# Designing a nanobody against SecB

The target is the protein-export chaperone SecB from Pseudomonadota.

Target sequence: HFMTNGNGAPVEQAAPQLNVLAQYTKDLSFENPNAPASLGQQQQQPAINIQINVGANNLSENEYEVILSIEGKAETGGKVMFSFDLAYAGVFRIVNVPKENLHPLVMIECPRLLFPFAREIVATSVRD

Starting nanobody, numbered sequentially like the target: QVQLVESGGGLVRTGGSLRLSCAASGSDLSFLLFKWYRQAPGLQREWIATILPRDTINYASSVEGRFTGSRENEETVYLYLNNLEPEDTAVYYCEVLNLPRSEYYWGQGTQVTVSS

Co-folded model of the target and the binder:
Amino acid sequence: HFMTNGNGAPVEQAAPQLNVLAQYTKDLSFENPNAPASLGQQQQQPAINIQINVGANNLSENEYEVILSIEGKAETGGKVMFSFDLAYAGVFRIVNVPKENLHPLVMIECPRLLFPFAREIVATSVRD
Amino acid sequence: QVQLVESGGGLVRTGGSLRLSCAASGSDLSFLLFKWYRQAPGLQREWIATILPRDTINYASSVEGRFTGSRENEETVYLYLNNLEPEDTAVYYCEVLNLPRSEYYWGQGTQVTVSS
């Protein structure tokens, strides 16, 4: 590296670190618009569609809010059996990571760390 | 909703110290991120420090080593101003971000005046 920190010598970097500072739900909704009464007989298995999106906001020098958005819908015969919408977020501190690796860490690894918690929230909401 | 009150400003001689406080009140006060700014006459607002929910604190290079932030609890943070110089004269503002709600709030500011 050609970079100096003002005193003319190269600086050896400390090891990369990724720390989770906070986790929280930003939005959660669940709807069951077609009550089970219309499905009291043997029915087709619902078609399930899941859409996952990731967003991020830079909160401070090394800190990012990463938002994992999960939308889902279960349909049978053109009718929505249930739907859900979850925005689950965490605040991550990322230091000593090369710039070219920062975007994949924020957009892939951080959401991966959030996903088990988000999945449990969705699973609990579906069970009622 | 959330209201912010800054306090602790005043008149102090060069080399002196002050403690500023920012207190949030209202509903839904979890996971607050606090920022300190200052604005000298005729200048744009300058970021000073960010205090994250778990007491991680980042400082602007212009004040690092002289100013120290701390969090007393989820609703109150301090900024300790040490070795003050006339160039530190400004209105100091607190901003809070409610992370779950993505809502921003500003305080009224507190005047710091450093005399020679």

Nothing here is measured in a lab: every structure is computed, and every effect is judged from a model's prediction.

## CDR2 beside target E63

Is binder substitution L52K predicted to enhance affinity, reduce it or leave it unchanged? To reduce it. In CDR2, L52 packs against target E63. Lysine might seem a natural partner for that acid, but the variant has no reliable pose, so leucine's nonpolar packing may matter more than charge. The starting design remains the baseline.

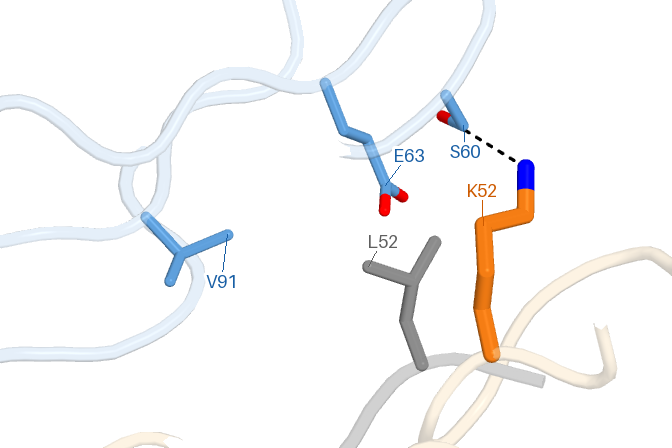
L52K near target S60, E63 and V91, with the old side chain gray, the new one orange and target residues blue. Dashes in these pictures mark polar contacts in a single prediction; the text counts only contacts that most of the models share.

## The loops facing target L21 and L59

If L97N/L99P were the only difference from the baseline, would predicted binding stay the same? No, it would increase. In CDR3, N97 only grazes target L59, as leucine did. P99 keeps the backbone hydrogen bond to target K26 and the packing on L59, but gives up Y24. Binder F31 trades target Y24 for V91, and binder N58 loses its hydrogen bond to E63. Proline may stiffen the loop helpfully, though neither substitution is tested alone. Both carry forward.

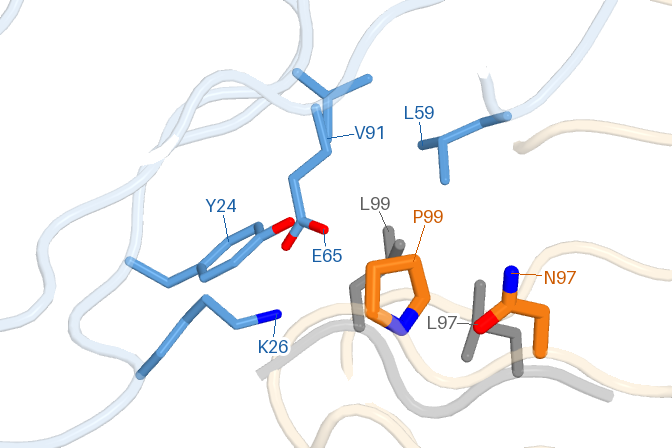
L99P and L97N with target Y24, K26, L59, E65 and V91.

Is L33I/T56Y/Y104R expected to bind more strongly or more weakly than the baseline? More strongly. In CDR2, T56 hardly reaches the target, whereas tyrosine packs against target L21 and R93. I33 in CDR1 keeps leucine's contact with target L59, and position 104 in CDR3 makes no lasting contact either way. Binder F31 also gains target L21, and binder R54 bonds to the backbone of V20. The aromatic ring's reach is a plausible cause, but the credit is shared, and all three join the baseline.

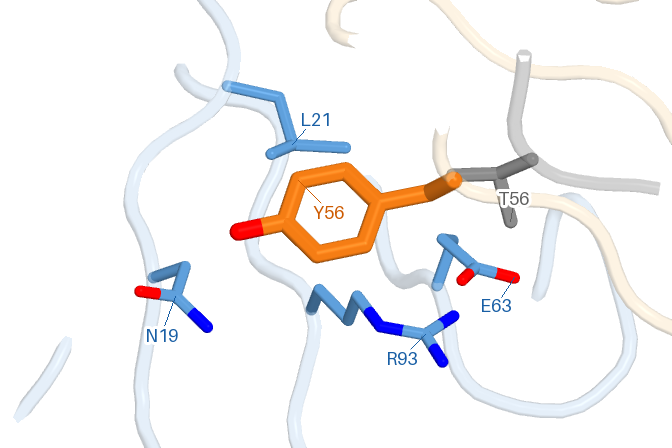
T56Y with target N19, L21, E63 and R93.

Does the N97L design bind more tightly than the baseline in the model? Yes, more tightly. The restored leucine now packs on target L59, which asparagine only brushes, and binder Y56 gains a hydrogen bond to target N19. A nonpolar partner probably suits L59 better, which hints that proline drove the earlier L97N/L99P gain. L97 is kept.

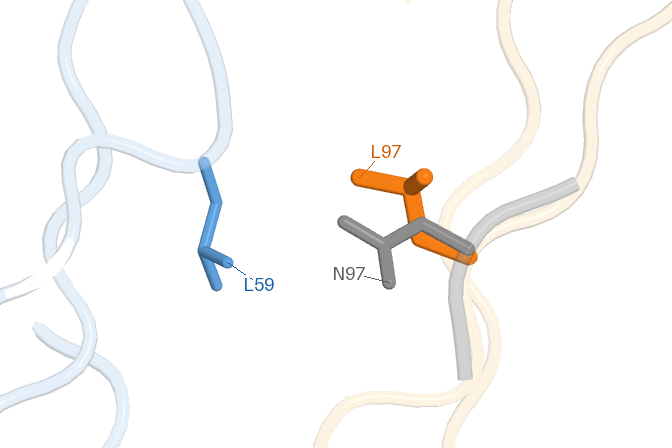
N97L beside target L59.

## Across the target's strands

Which way does F31M move predicted binding? Neither way, to any clear degree. In CDR1, F31 covers target L21, A22 and V91, while methionine holds only A22. Binder L52 and R54 pick up L21, and P99 picks up V91, perhaps compensating. The baseline keeps phenylalanine.

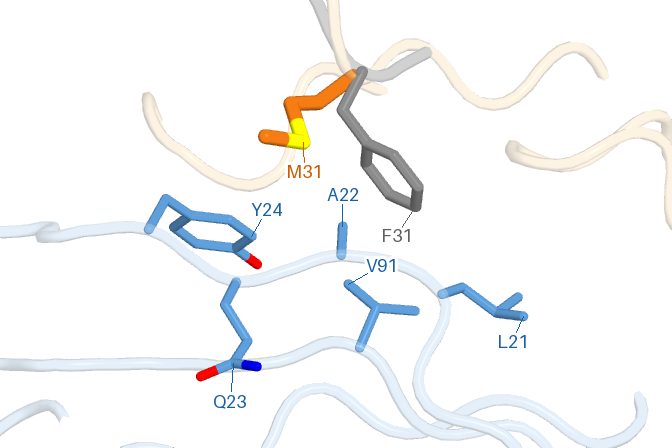
F31M with target L21, A22, Y24 and V91.

Would you class F31M/I33L/Y56H as raising, lowering or preserving predicted affinity? It lowers it sharply. M31 touches target A22 and V91, and L33 still meets L59. The smaller H56 retains target R93 but loses N19 and L21, and binder N58 loses a hydrogen bond to R93. Since F31M alone is neutral, suspicion falls on the other two substitutions or on the combination. The baseline stands.

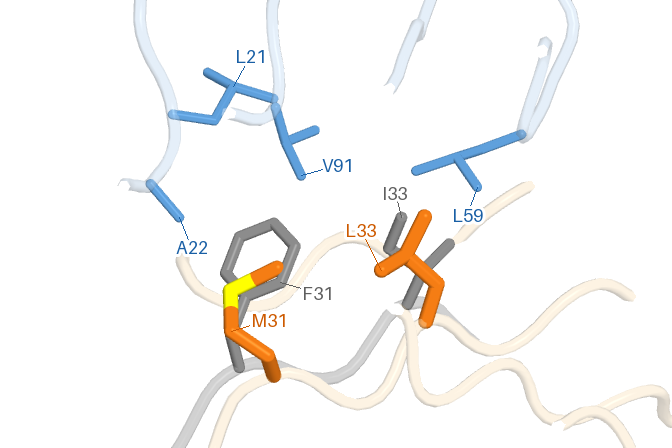
F31M and I33L with target L21, A22, L59 and V91.

With P100W as the only change, would modelled binding hold steady? No, it would fall a long way. P100 in CDR3 rests on target Y24, and with tryptophan the model cannot place the binder confidently. The large ring may not fit, or the loop may need proline's constraint. P100 stays.

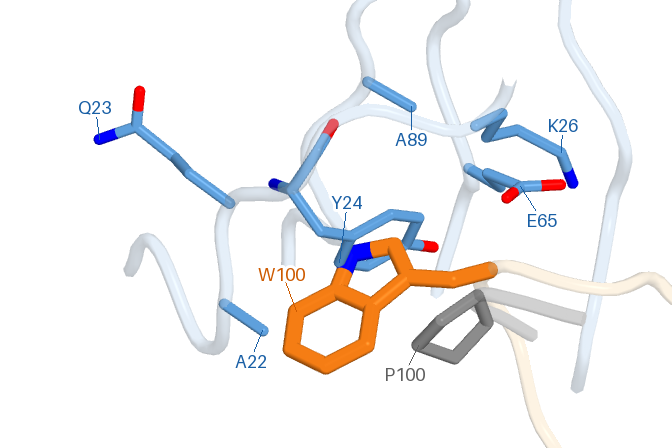
P100W, overlaid on the baseline pose, near target A22, Y24 and K26.

Which better describes F31W/K35S/Y56A, a stronger predicted binder or a weaker one? A much weaker one, with no dependable pose. In the baseline, K35 of CDR1 bonds to the backbone of target L59 and packs on S60, while Y56 spans N19, L21 and R93. Serine and alanine are probably too short for these jobs, and tryptophan may crowd the patch that F31 covers. The effects cannot be separated, and none of the substitutions is kept.

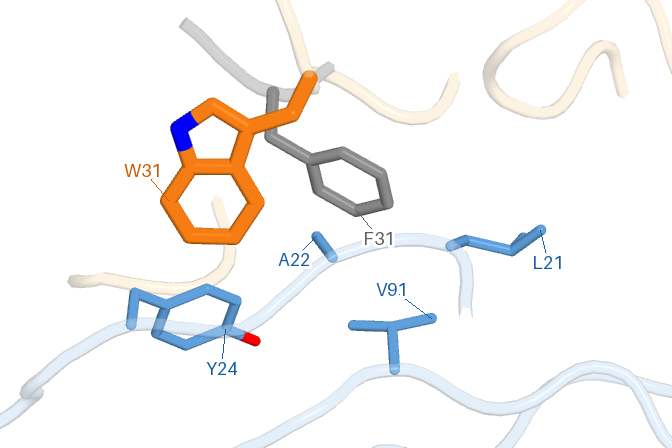
F31W, overlaid on the baseline pose, with target L21, A22, Y24 and V91.

Is R54S/Y56W/P100K predicted to bind more tightly than the baseline? No, far less tightly. The substitutions replace the binder residues that bond to the backbone of target V20, cover N19, L21 and R93, and rest on Y24. No trustworthy pose emerges, though serine's short reach and a new lysine near target K26 are possible liabilities. The baseline is unchanged.

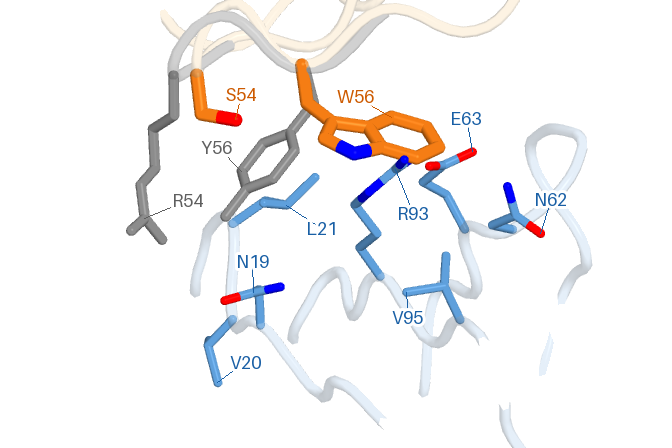
Y56W and R54S, overlaid on the baseline pose, near target N19, V20, L21 and R93.

## From target L59 and E61 to N19

In which direction does I33W/T50R/L97F shift computed binding? Steeply downward. Binder I33 and L97 both pack on target L59, and T50 in CDR2 hydrogen-bonds to target E61. All three replacements are larger, so crowding could explain why no convincing pose is found, despite arginine's charge complementing E61. The design is set aside.

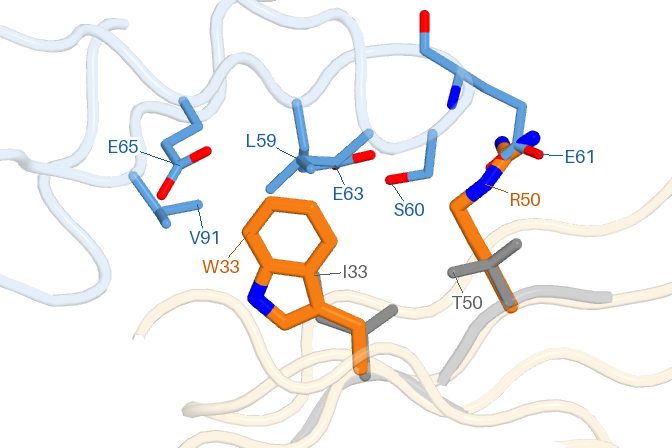
I33W and T50R, overlaid on the baseline pose, near target L59, S60, E61 and E63.

Is Y56W alone affinity-enhancing, affinity-reducing or neutral in the prediction? About neutral. Tryptophan still packs on target N19 and R93, but lacks tyrosine's L21 contact and hydrogen bond to N19. Broad aromatic coverage may therefore matter more than that bond, and the R54S/Y56W/P100K loss probably involves the other two substitutions. The baseline retains tyrosine.

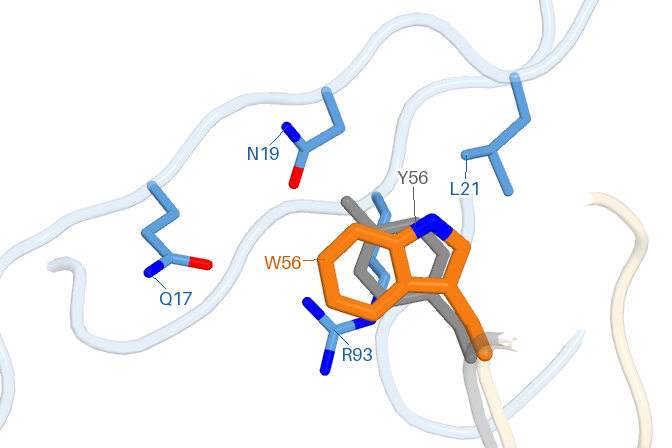
Y56W with target Q17, N19, L21 and R93.

If only I33P were introduced, would predicted binding remain the same? No, it would drop greatly. I33 packs against target L59, whereas the proline variant has no credible pose. Proline has less reach and no backbone NH, so it may both weaken the packing and distort CDR1. I33 stays.

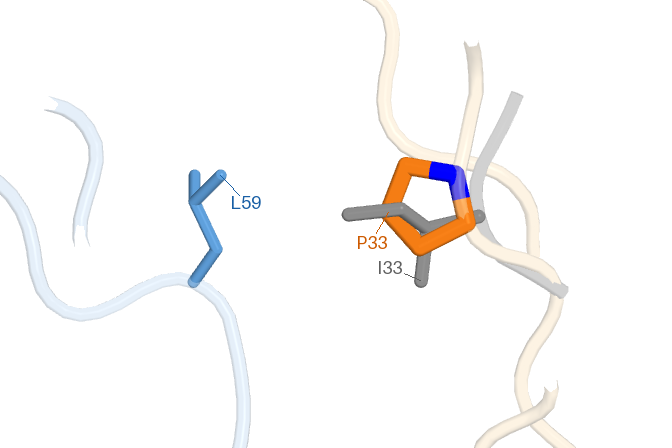
I33P, overlaid on the baseline pose, beside target L59.

Does I33L/P53D/P99L make a stronger or a weaker binder in the model? A far weaker one. L33 still touches target L59, and position 53 in CDR2 has no stable contact before or after. L99 keeps target L59 and the K26 backbone-mediated bond, and regains Y24. Yet binder F31 loses target L21 and V91, and binder K35 loses its bond to L59's backbone. Removing two prolines may reshape the loops, though I33L could contribute. The baseline holds.

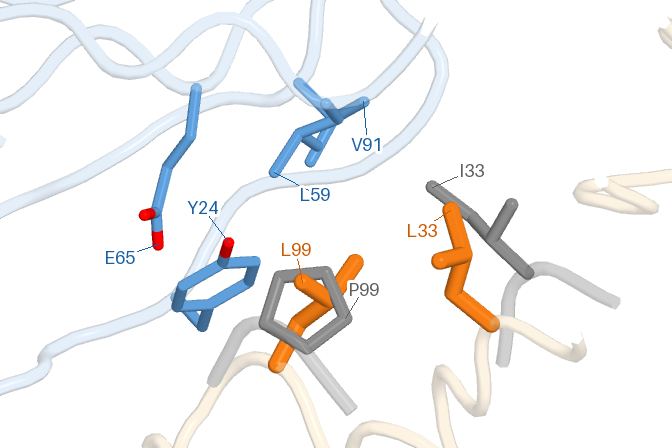
P99L and I33L with target Y24, L59, E65 and V91.

Should we expect I33Q/K35P/P99E to bind more tightly than the baseline? No, it is predicted to bind much less tightly, and in a different pose. All three original residues contact target L59. Now Q33 bonds to the backbone of target L18, P35 has no persistent partner, and E99 merely skims target L18, N19, V20 and L113. Losing so much of the grip on L59 plausibly lets the binder move. None of these carries forward.

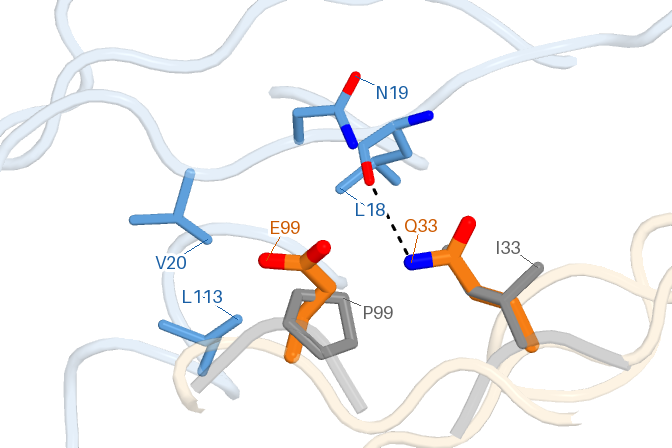
P99E and I33Q, with the old binder overlaid on the new pose, near target L18, N19, V20 and L113.

Does predicted binding go up or down with I33M/T50Y? Down, by a large margin. M33 still packs on target L59. Y50 exchanges threonine's hydrogen bond to target E61 for one to E63, and packs on S60 and E63. Meanwhile binder N58 loses its bonds to target E63 and R93, and Y56 its bond to N19. The bulky ring may disrupt this polar network, but methionine's share is unknown. The baseline stays.

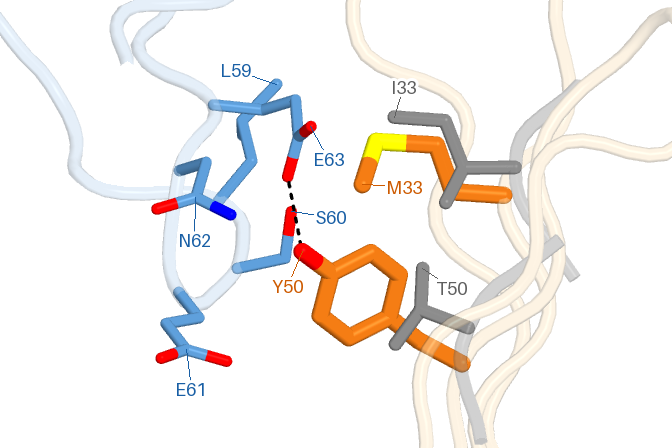
T50Y and I33M with target L59, S60, E61, N62 and E63.

## What SecB wants from a binder

The best design carries L33I/T56Y/L99P/Y104R. Its modelled interface is confident, and it is predicted to bind far better than the starting nanobody.

Final sequence: QVQLVESGGGLVRTGGSLRLSCAASGSDLSFLIFKWYRQAPGLQREWIATILPRDYINYASSVEGRFTGSRENEETVYLYLNNLEPEDTAVYYCEVLNPPRSERYWGQGTQVTVSS

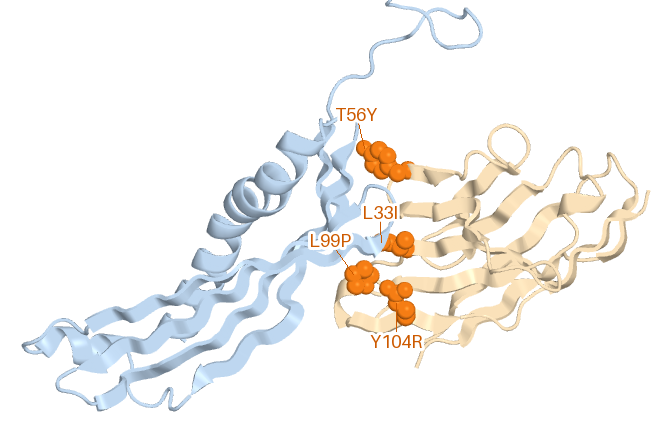
The final complex, with the target pale blue, the binder pale orange and side chains that differ from the start as orange spheres.

The predictions favor a nonpolar grip on target L59 from binder I33, L97 and P99, with K35 bonding to its backbone. Along the target's strands, they favor phenylalanine or methionine at binder position 31, near A22, and a large aromatic at 56 over N19 and R93. They also favor keeping L52 against target E63 and P100 against Y24.

Hydrogen bonds complete the modelled interface: binder W47, T50 and N58 to target E61, N58 also to E63 and R93, R54 to the backbone of V20, and P99's backbone and S102 to K26.

The predictions argue against lysine at binder position 52, proline at 33 and tryptophan at 100. With less certainty, because these changes come in groups, they also disfavor bulk at 50, aromatics crowded around target L59, smaller residues at 35, 54 or 56, and loss of the prolines at 53 and 99.